Student: The target is an AAA domain-containing protein: MVISIASQKGGTGKTTTSLALAAGLARRGKKVLLIDTDSQANSSKVLLPDYQSLRKEQTLYQTILESKPLIIHPTTVPNLSVVPAHILLADTDMALTTALDHREARLKRQLDEVRALYDYVFIDCPPALSWLTINAFTASDGIIVVIAPGYFELDSVVQISKSIKEVQDYFNPTLSLLGFLFTMSDSTVNSKTSLKLLRQAYPDSVLTTVIPRNTDIRDAHFSKQDIFGDRPQSRAAEEYNRLIDEIFYAEEIK

The starting design is an 83-residue minibinder: SSSSNSSKVAELKRLVKGGQTKEIAKFKEENPGNFPDVLKSLTESTDLPEKAKKQMIDMIDDGMDDDELEAILSVLAIPFILN

Predicted structure:
């Protein structure tokens, strides 16, 4: 199953969510691939101790721009592999805008060759909507949209919704929205109002699990570990375990 | 005149569907007496659950602030685009 983790802006908990879902399922014995499409490479840097020595030919860059096979690296987390990002992915949107063929499907074409090896594939999408985001959605079965306080606003909702609709209409008609995930929740009036309205309007599309604002998440990224490796007893680790149960083990919870 | 409420609802819907935050702010300023009623009519026109519509209408009637307006518009945009 291939799942995109998407948001409109950085600092929303997208990378933390991608790492937590991928590592959490891998620690439960699933074979998992994480594909990092973010030029900042935050999930790559957490998962690969030698990330700084990688050349662009060892990253997703080759797949997107040169239509070459995915370069898959083992990680420090058992059962978790990664396709690392590269800083030069920041330049791919212009290159793909002028591409003559399959600009929406560069990732899907190469992922289809290997996806049967994995129980789950997670794609950590760029923080902005781009041709890399379209590639991620085209390759995916489902999307989780991460929403942080102040990012549930009209232009952000419209942009992500239009990107989903475009991919559904033209490139991947089976693409589904798995849900909205609220992260970094706090006591602000805007955060509470937005969550309440969205749950009432879309009770089947808003995930029950909410990820609280938690400094343990930042500390895990600094320590080069996923939340389960660094802070397994933290509130954030507990909530991400609940999220995994909600999305992937719903029948066992009943 | 008052037949313009249907055209105002259609205009607000286009602005919401387009993510036109600045244009909606201008629309609100140009329609200060009508904007709450136009927004309620737009809300009622959706197939959102009745509990959600009632909550949004109560917020509009209670004198919604800018954050509440942003939340309402964002919720309305989803069915206009994905449906």
């Amino acid at each position: 199953m291939v799942i995109s983790i998407a948001s409109q802006k950085g600092g929303t908990g997208k990378t933390t969510t991608s790492l937590a879902l991928a590592a959490g399922l891998a620690r439960r014995g699933k074979k998992v691939l994480l594909i990092d499409t973010d030029s900042q490479a935050n999930s790559s840097k957490v998962l690969l101790p030698d990330y700084q020595s990688l050349r662009k030919e060892q990253t997703l860059y080759q797949t997107i721009l040169e239509s070459k096979p995915l370069i898959i690296h083992p990680t420090t987390v058992p059962n978790l592999s990664v396709v690392p990002a590269h800083i030069l992915l920041a330049d791919t949107d212009m290159a793909l805008t002028t591409a003559l063929d399959h600009r929406e499907a560069r990732l899907k074409r190469q992922l289809d060759e290997v996806r049967a090896l994995y129980d789950y594939v997670f794609i950590d999408c760029p923080p902005a909507l781009s041709w890399l985001t379209i590639n991620a959605f085209t390759a995916s079965d489902g999307i989780i949209v991460v929403i942080a306080p102040g990012y549930f606003e009209l232009d952000s909702v419209v942009q992500i919704s239009k990107s989903i609709k475009e991919v559904q209409d033209y490139f991947n008609p089976t693409l589904s929205l798995l849900g909205f995930l609220f992260t970094m929740s706090d006591s602000t009036v805007n955060s509470k109002t937005s969550l309440k309205l969205l749950r009432q309007a879309y009770p089947d599309s808003v995930l029950t699990t909410v990820i609280p604002r938690n400094t343990d998440i930042r500390d895990a990224h600094f320590s080069k570990q996923d939340i389960f490796g660094d802070r397994p007893q933290s509130r954030a680790a507990e909530e991400y375990n609940r999220l995994i149960d909600e999305i992937f083990y719903a029948e066992e919870i009943k | 005149s008052s037949s313009s409420n249907s055209s105002k609802v259609a205009e607000l819907k286009r602005l919401v569907k387009g993510g036109q935050t600045k244009e909606i702010a201008k629309f609100k300023e140009e329609n200060p007496g009508n904007f709450p009623d136009v927004l309620k009519s737009l809300t009622e026109s959706t197939d959102l659950p009745e509990k959600a519509k009632k909550q949004m209408i109560d917020m509009i009637d209670d004198g919604m602030d800018d954050d509440e307006l942003e939340a309402i518009l964002s919720v309305l945009a989803i069915p206009f685009i994905l449906n």

How does it sit?

Tutor: Mainly through helices 4 and 5. The binder's A52, Q55 and M56 in helix 4, with nearby L48, cover a patch of target residues L197, Q200, A201 and Y202. Helix 5 runs from E70, beside target E153, past S74 and I78, against target V157, to I81 and L82, near target S161. Residues numbered above 83 are always the target's, and every change is to the binder. These structures and binding effects are predictions, not measurements, and may be mistaken.

Student: With that as the parent sequence, what do T21V, Q55Y and S74D do?

Tutor: Computed binding goes down. V21 leans more firmly on target L154 and D155, and Y55 adds K196, but D74 loses serine's contacts with E153 and V157. A carboxylate may be unwelcome between acidic and nonpolar neighbours, though its effect is not isolated.

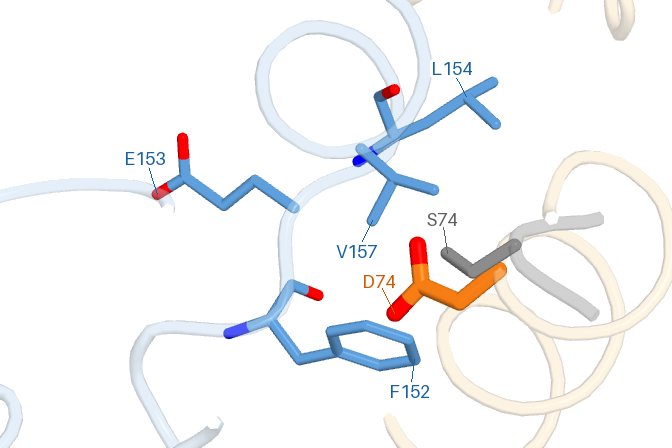
S74D beside target F152, E153, L154 and V157, with the old side chain gray, the new one orange and target residues blue. Dashes in these pictures mark polar contacts in a single prediction; the text counts only contacts that most of the models share.

Student: What about Q55T?

Tutor: It is predicted to be beneficial. Threonine keeps glutamine's contacts with target L197 and Q200 and adds a hydrogen bond to Q200, which binder K51 now touches too. The shorter polar side chain probably suits that spacing. This variant becomes the parent sequence.

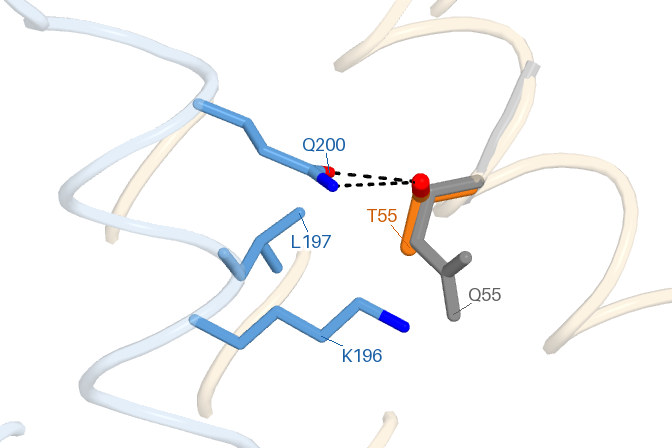
Q55T with target K196, L197 and Q200.

Student: And A52F, E70I and I78F together?

Tutor: They are predicted to weaken binding. F52 adds target L197, but I70 loses glutamate's hydrogen bond to the L154 backbone, and F78 leaves V157 and Y202 for S161, K162 and K165. The binder shifts, suggesting that the rings do not fit the original arrangement.

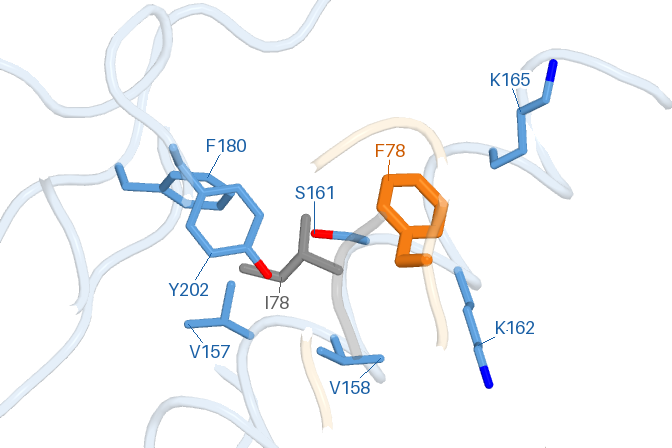
I78F among target V157, S161, K162, K165 and Y202.

Student: How does a variant with A52D, M56A and A71S fare?

Tutor: It is expected to be a far weaker binder, and it cannot be placed reliably on the target. In the parent sequence, A52 lies against target Q200 and A201, M56 meets L197, and A71 grazes L197. Adding charge while removing nonpolar surface plausibly undermines this patch.

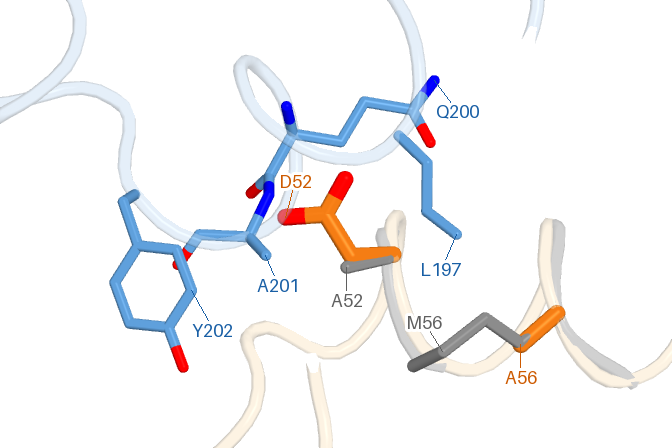
A52D and M56A, laid onto the parent sequence's pose, near target L197, Q200, A201 and Y202.

Student: What does reversing a charge with E70R do?

Tutor: It is predicted to be neutral, so E70 stays. Arginine removes the like-charge pairing with target E153 and hydrogen bonds to N190 and the F152 backbone, but gives up the bond to L154. The gains and losses may cancel.

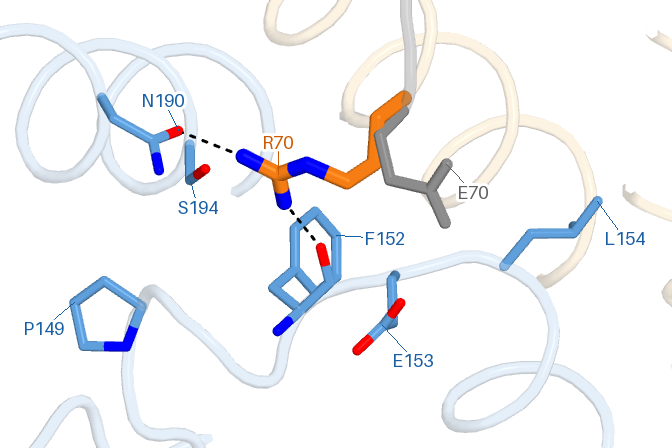
E70R with target F152, E153, L154 and N190.

Student: And I81F, toward the end of helix 5?

Tutor: Computed binding is about the same, and the change is not kept. The ring meets target V158, S161 and K162 as isoleucine does, while binder L82 loses S161 and I164. Extra bulk seems to bring no net benefit.

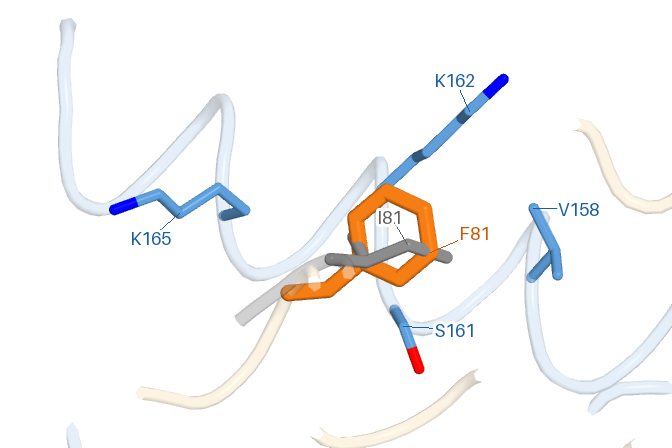
I81F against target V158, S161 and K162.

Student: What happens with G19F, A52L and S74L?

Tutor: They are expected to reduce affinity. F19, in a loop, finds no stable partner, and L52 touches the same target residues as alanine. L74 reaches target L198 but loses serine's hydrogen bond to the L154 backbone. Binder P49, K51 and T55 all lose contacts, so crowding at 52 is one possible cause.

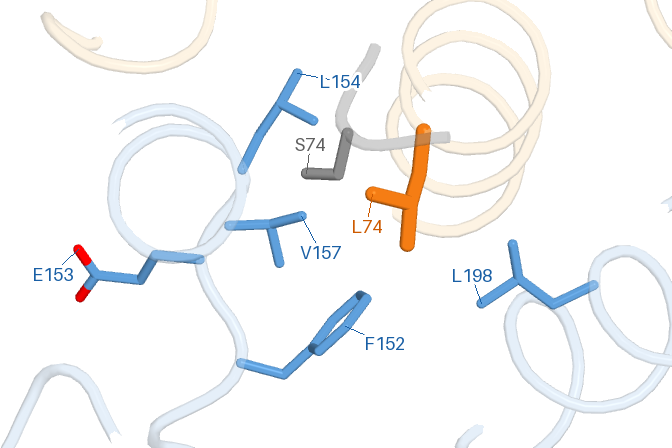
S74L among target F152, L154, V157 and L198.

Student: How about I81V?

Tutor: This change is predicted to be neutral, and I81 remains. Valine still reaches target V158, S161 and K162. Taken with phenylalanine, it suggests that this position accepts nonpolar side chains of quite different sizes.

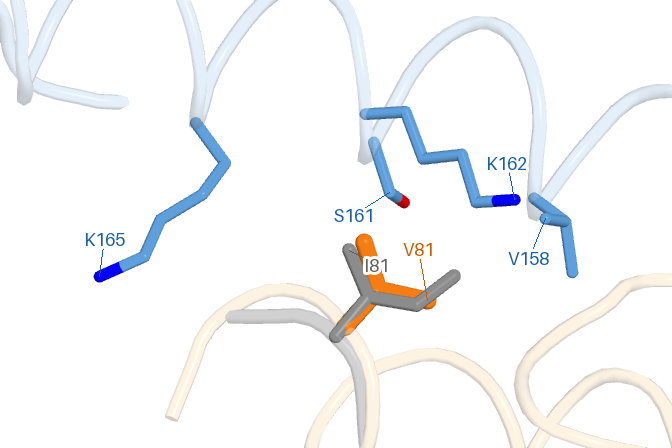
I81V against target V158, S161 and K162.

Student: What about E68K, L73R and A77M, all in helix 5?

Tutor: The combination is predicted to be deleterious. R73 trades leucine's contact with target L154 for a salt bridge to D155, M77 meets V158, and K68 meets Y151 as the binder shifts. An exposed salt bridge competes with water and may not repay the lost nonpolar contact.

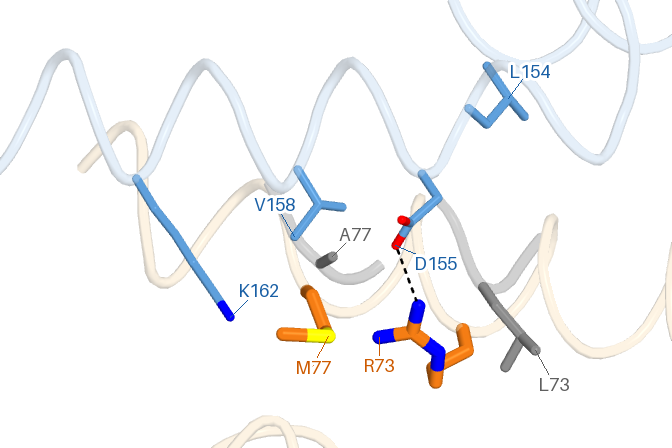
A77M and L73R near target L154, D155 and V158.

Student: And M56L?

Tutor: Computed binding goes down sharply. Methionine rests against target L197, whereas leucine hardly reaches it. Binder T55 also loses L197, and K51 loses Q200. Methionine's longer, unbranched chain probably seats helix 4 in a way that leucine cannot, despite their similar hydrophobicity.

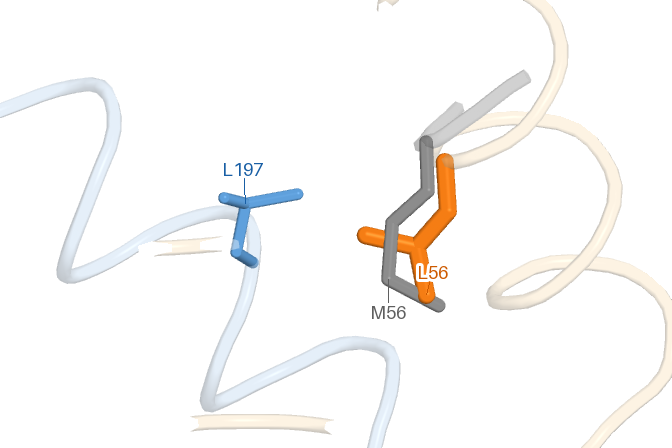
M56L beside target L197.

Student: What do G19Q, L48E and A71Q do?

Tutor: They are predicted to weaken binding greatly, and no dependable bound arrangement emerges. In the parent sequence, L48 covers target A201 and Y202, while A71 lies near F152 and L197. Charged or polar groups could be costly to bury there, but no single change can be blamed.

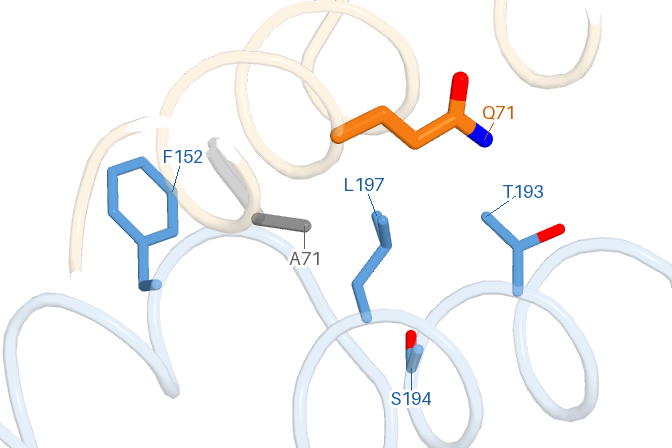
A71Q with target F152, T193, S194 and L197.

Student: How does L82S fare?

Tutor: Expected affinity is essentially unchanged, and the parent sequence stands. Leucine touches target S161, I164 and K165, while serine holds no lasting contact. This end of the helix apparently contributes little.

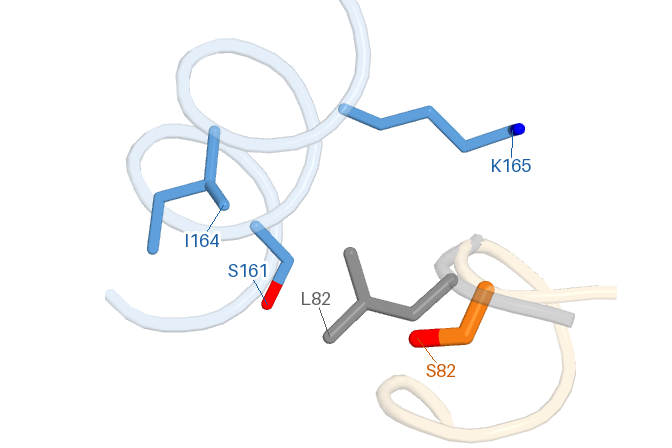
L82S near target S161, I164 and K165.

Student: And Q20E, in a loop?

Tutor: It is predicted to be neutral and is not carried forward. Both side chains only brush target L154, so the new charge probably stays in water.

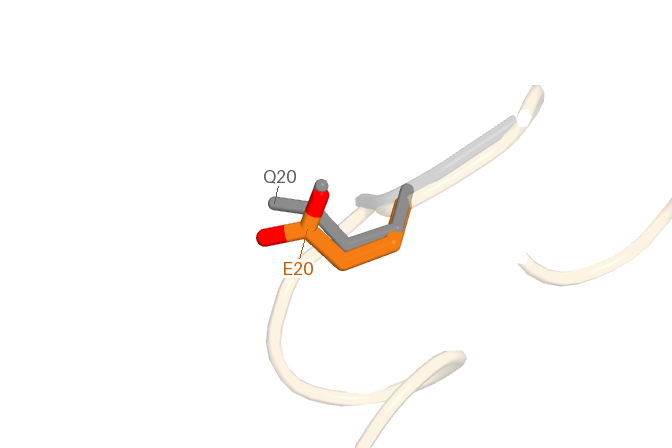
Q20E, with no target residue close enough to draw.

Student: What about T21N, S74W and I78L?

Tutor: That variant is expected to be a weaker binder. N21 stays peripheral. W74 reaches target I147 but loses F152 and the hydrogen bond to L154, while L78 exchanges V157 for F180. Tryptophan may be too bulky, or leucine's shape may fit less well than isoleucine's.

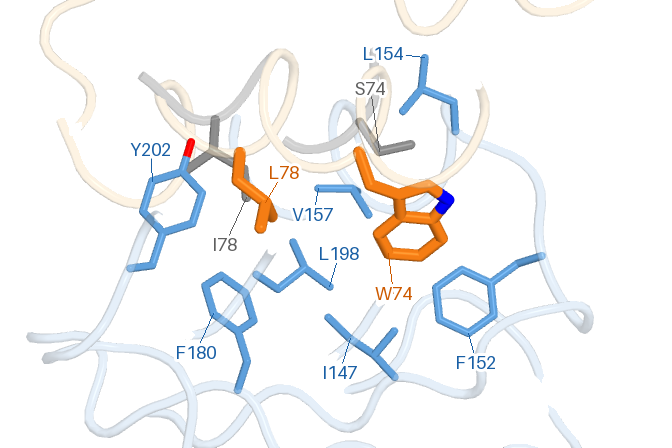
S74W and I78L among target I147, F152, L154, V157, F180 and Y202.

Student: And E70T, A71L and S74M?

Tutor: Computed binding goes up. T70 touches target F152 and removes the like charge beside E153. L71 settles against F152, T193, S194 and L197, which alanine only skims. M74 gives up serine's hydrogen bond but keeps F152 and V157 and extends to L198. Fuller coverage of this largely nonpolar surface is a likely reason, though the credit cannot be divided. All three join T55 in the parent sequence.

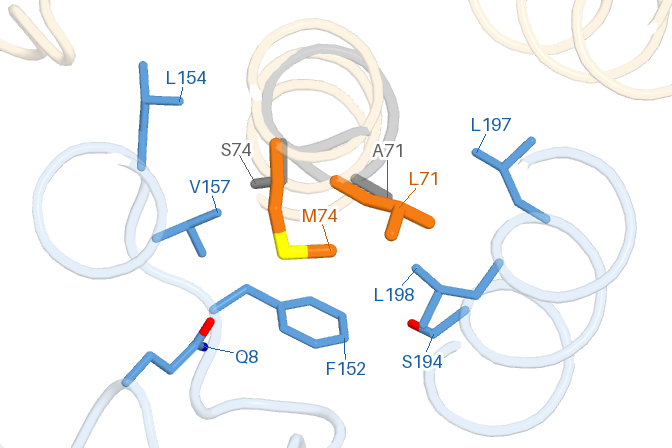
S74M and A71L among target F152, V157, S194, L197 and L198.

Student: What does T21S do on that background?

Tutor: Computed binding holds level, so T21 stays. Either residue in helix 2 makes only glancing contact with target L154 and D155, so the methyl group probably matters little.

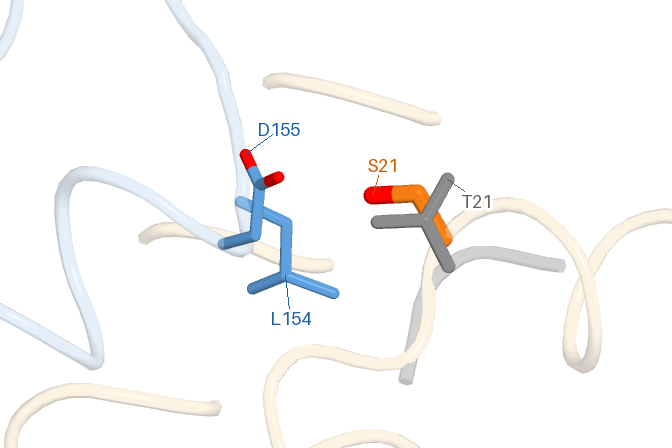
T21S near target L154 and D155.

Student: And P79W?

Tutor: It is expected to enhance affinity and is kept. Proline rests against target Y202, whereas W79 has a backbone hydrogen bond with it, and binder K17 regains its backbone hydrogen bond with K162. Proline lacks a backbone NH and strains helices, so the benefit may come from removing it rather than from adding the indole ring.

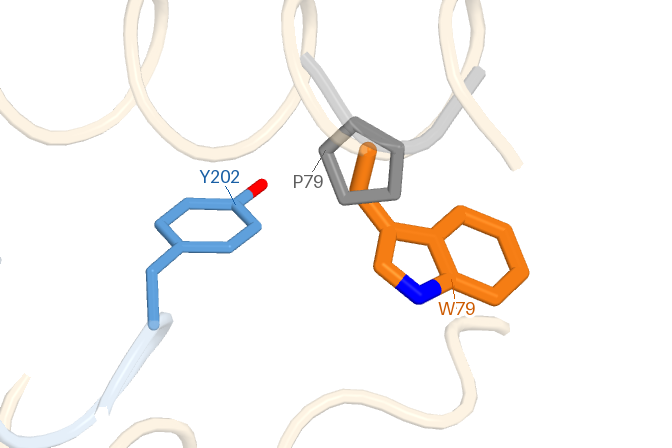
P79W beside target Y202.

Student: Which design comes out best overall?

Tutor: The one carrying Q55T, E70T, A71L, S74M and P79W: SSSSNSSKVAELKRLVKGGQTKEIAKFKEENPGNFPDVLKSLTESTDLPEKAKKTMIDMIDDGMDDDELTLILMVLAIWFILN

It is expected to be a far stronger binder than the starting design, and its interface is predicted with confidence.

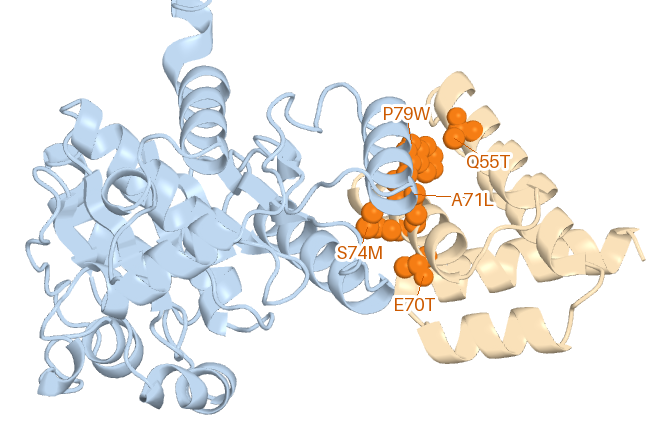
The final complex, with the target pale blue, the binder pale orange and side chains that differ from the start as orange spheres.

Student: So what does this target want from a binder?

Tutor: The predictions favor well-fitted nonpolar side chains over target F152, V157, L197, L198 and Y202. In and around helix 4, that means methionine at 56, threonine at 55 to hydrogen bond with Q200, and probably a small A52 and nonpolar L48. In helix 5, they favor T70, L71 and M74 as a set, alongside L73, V75 and I78, with tryptophan over proline at 79. Binder positions 20, 21, 81 and 82 appear tolerant.

They disfavor leucine at 56 most clearly. Less certainly, because those changes come in groups, they argue against charge at 48, 52, 73 or 74, polar residues at 71, and large rings at 52, 74 or 78. Shape and reach appear to matter here beyond hydrophobicity alone.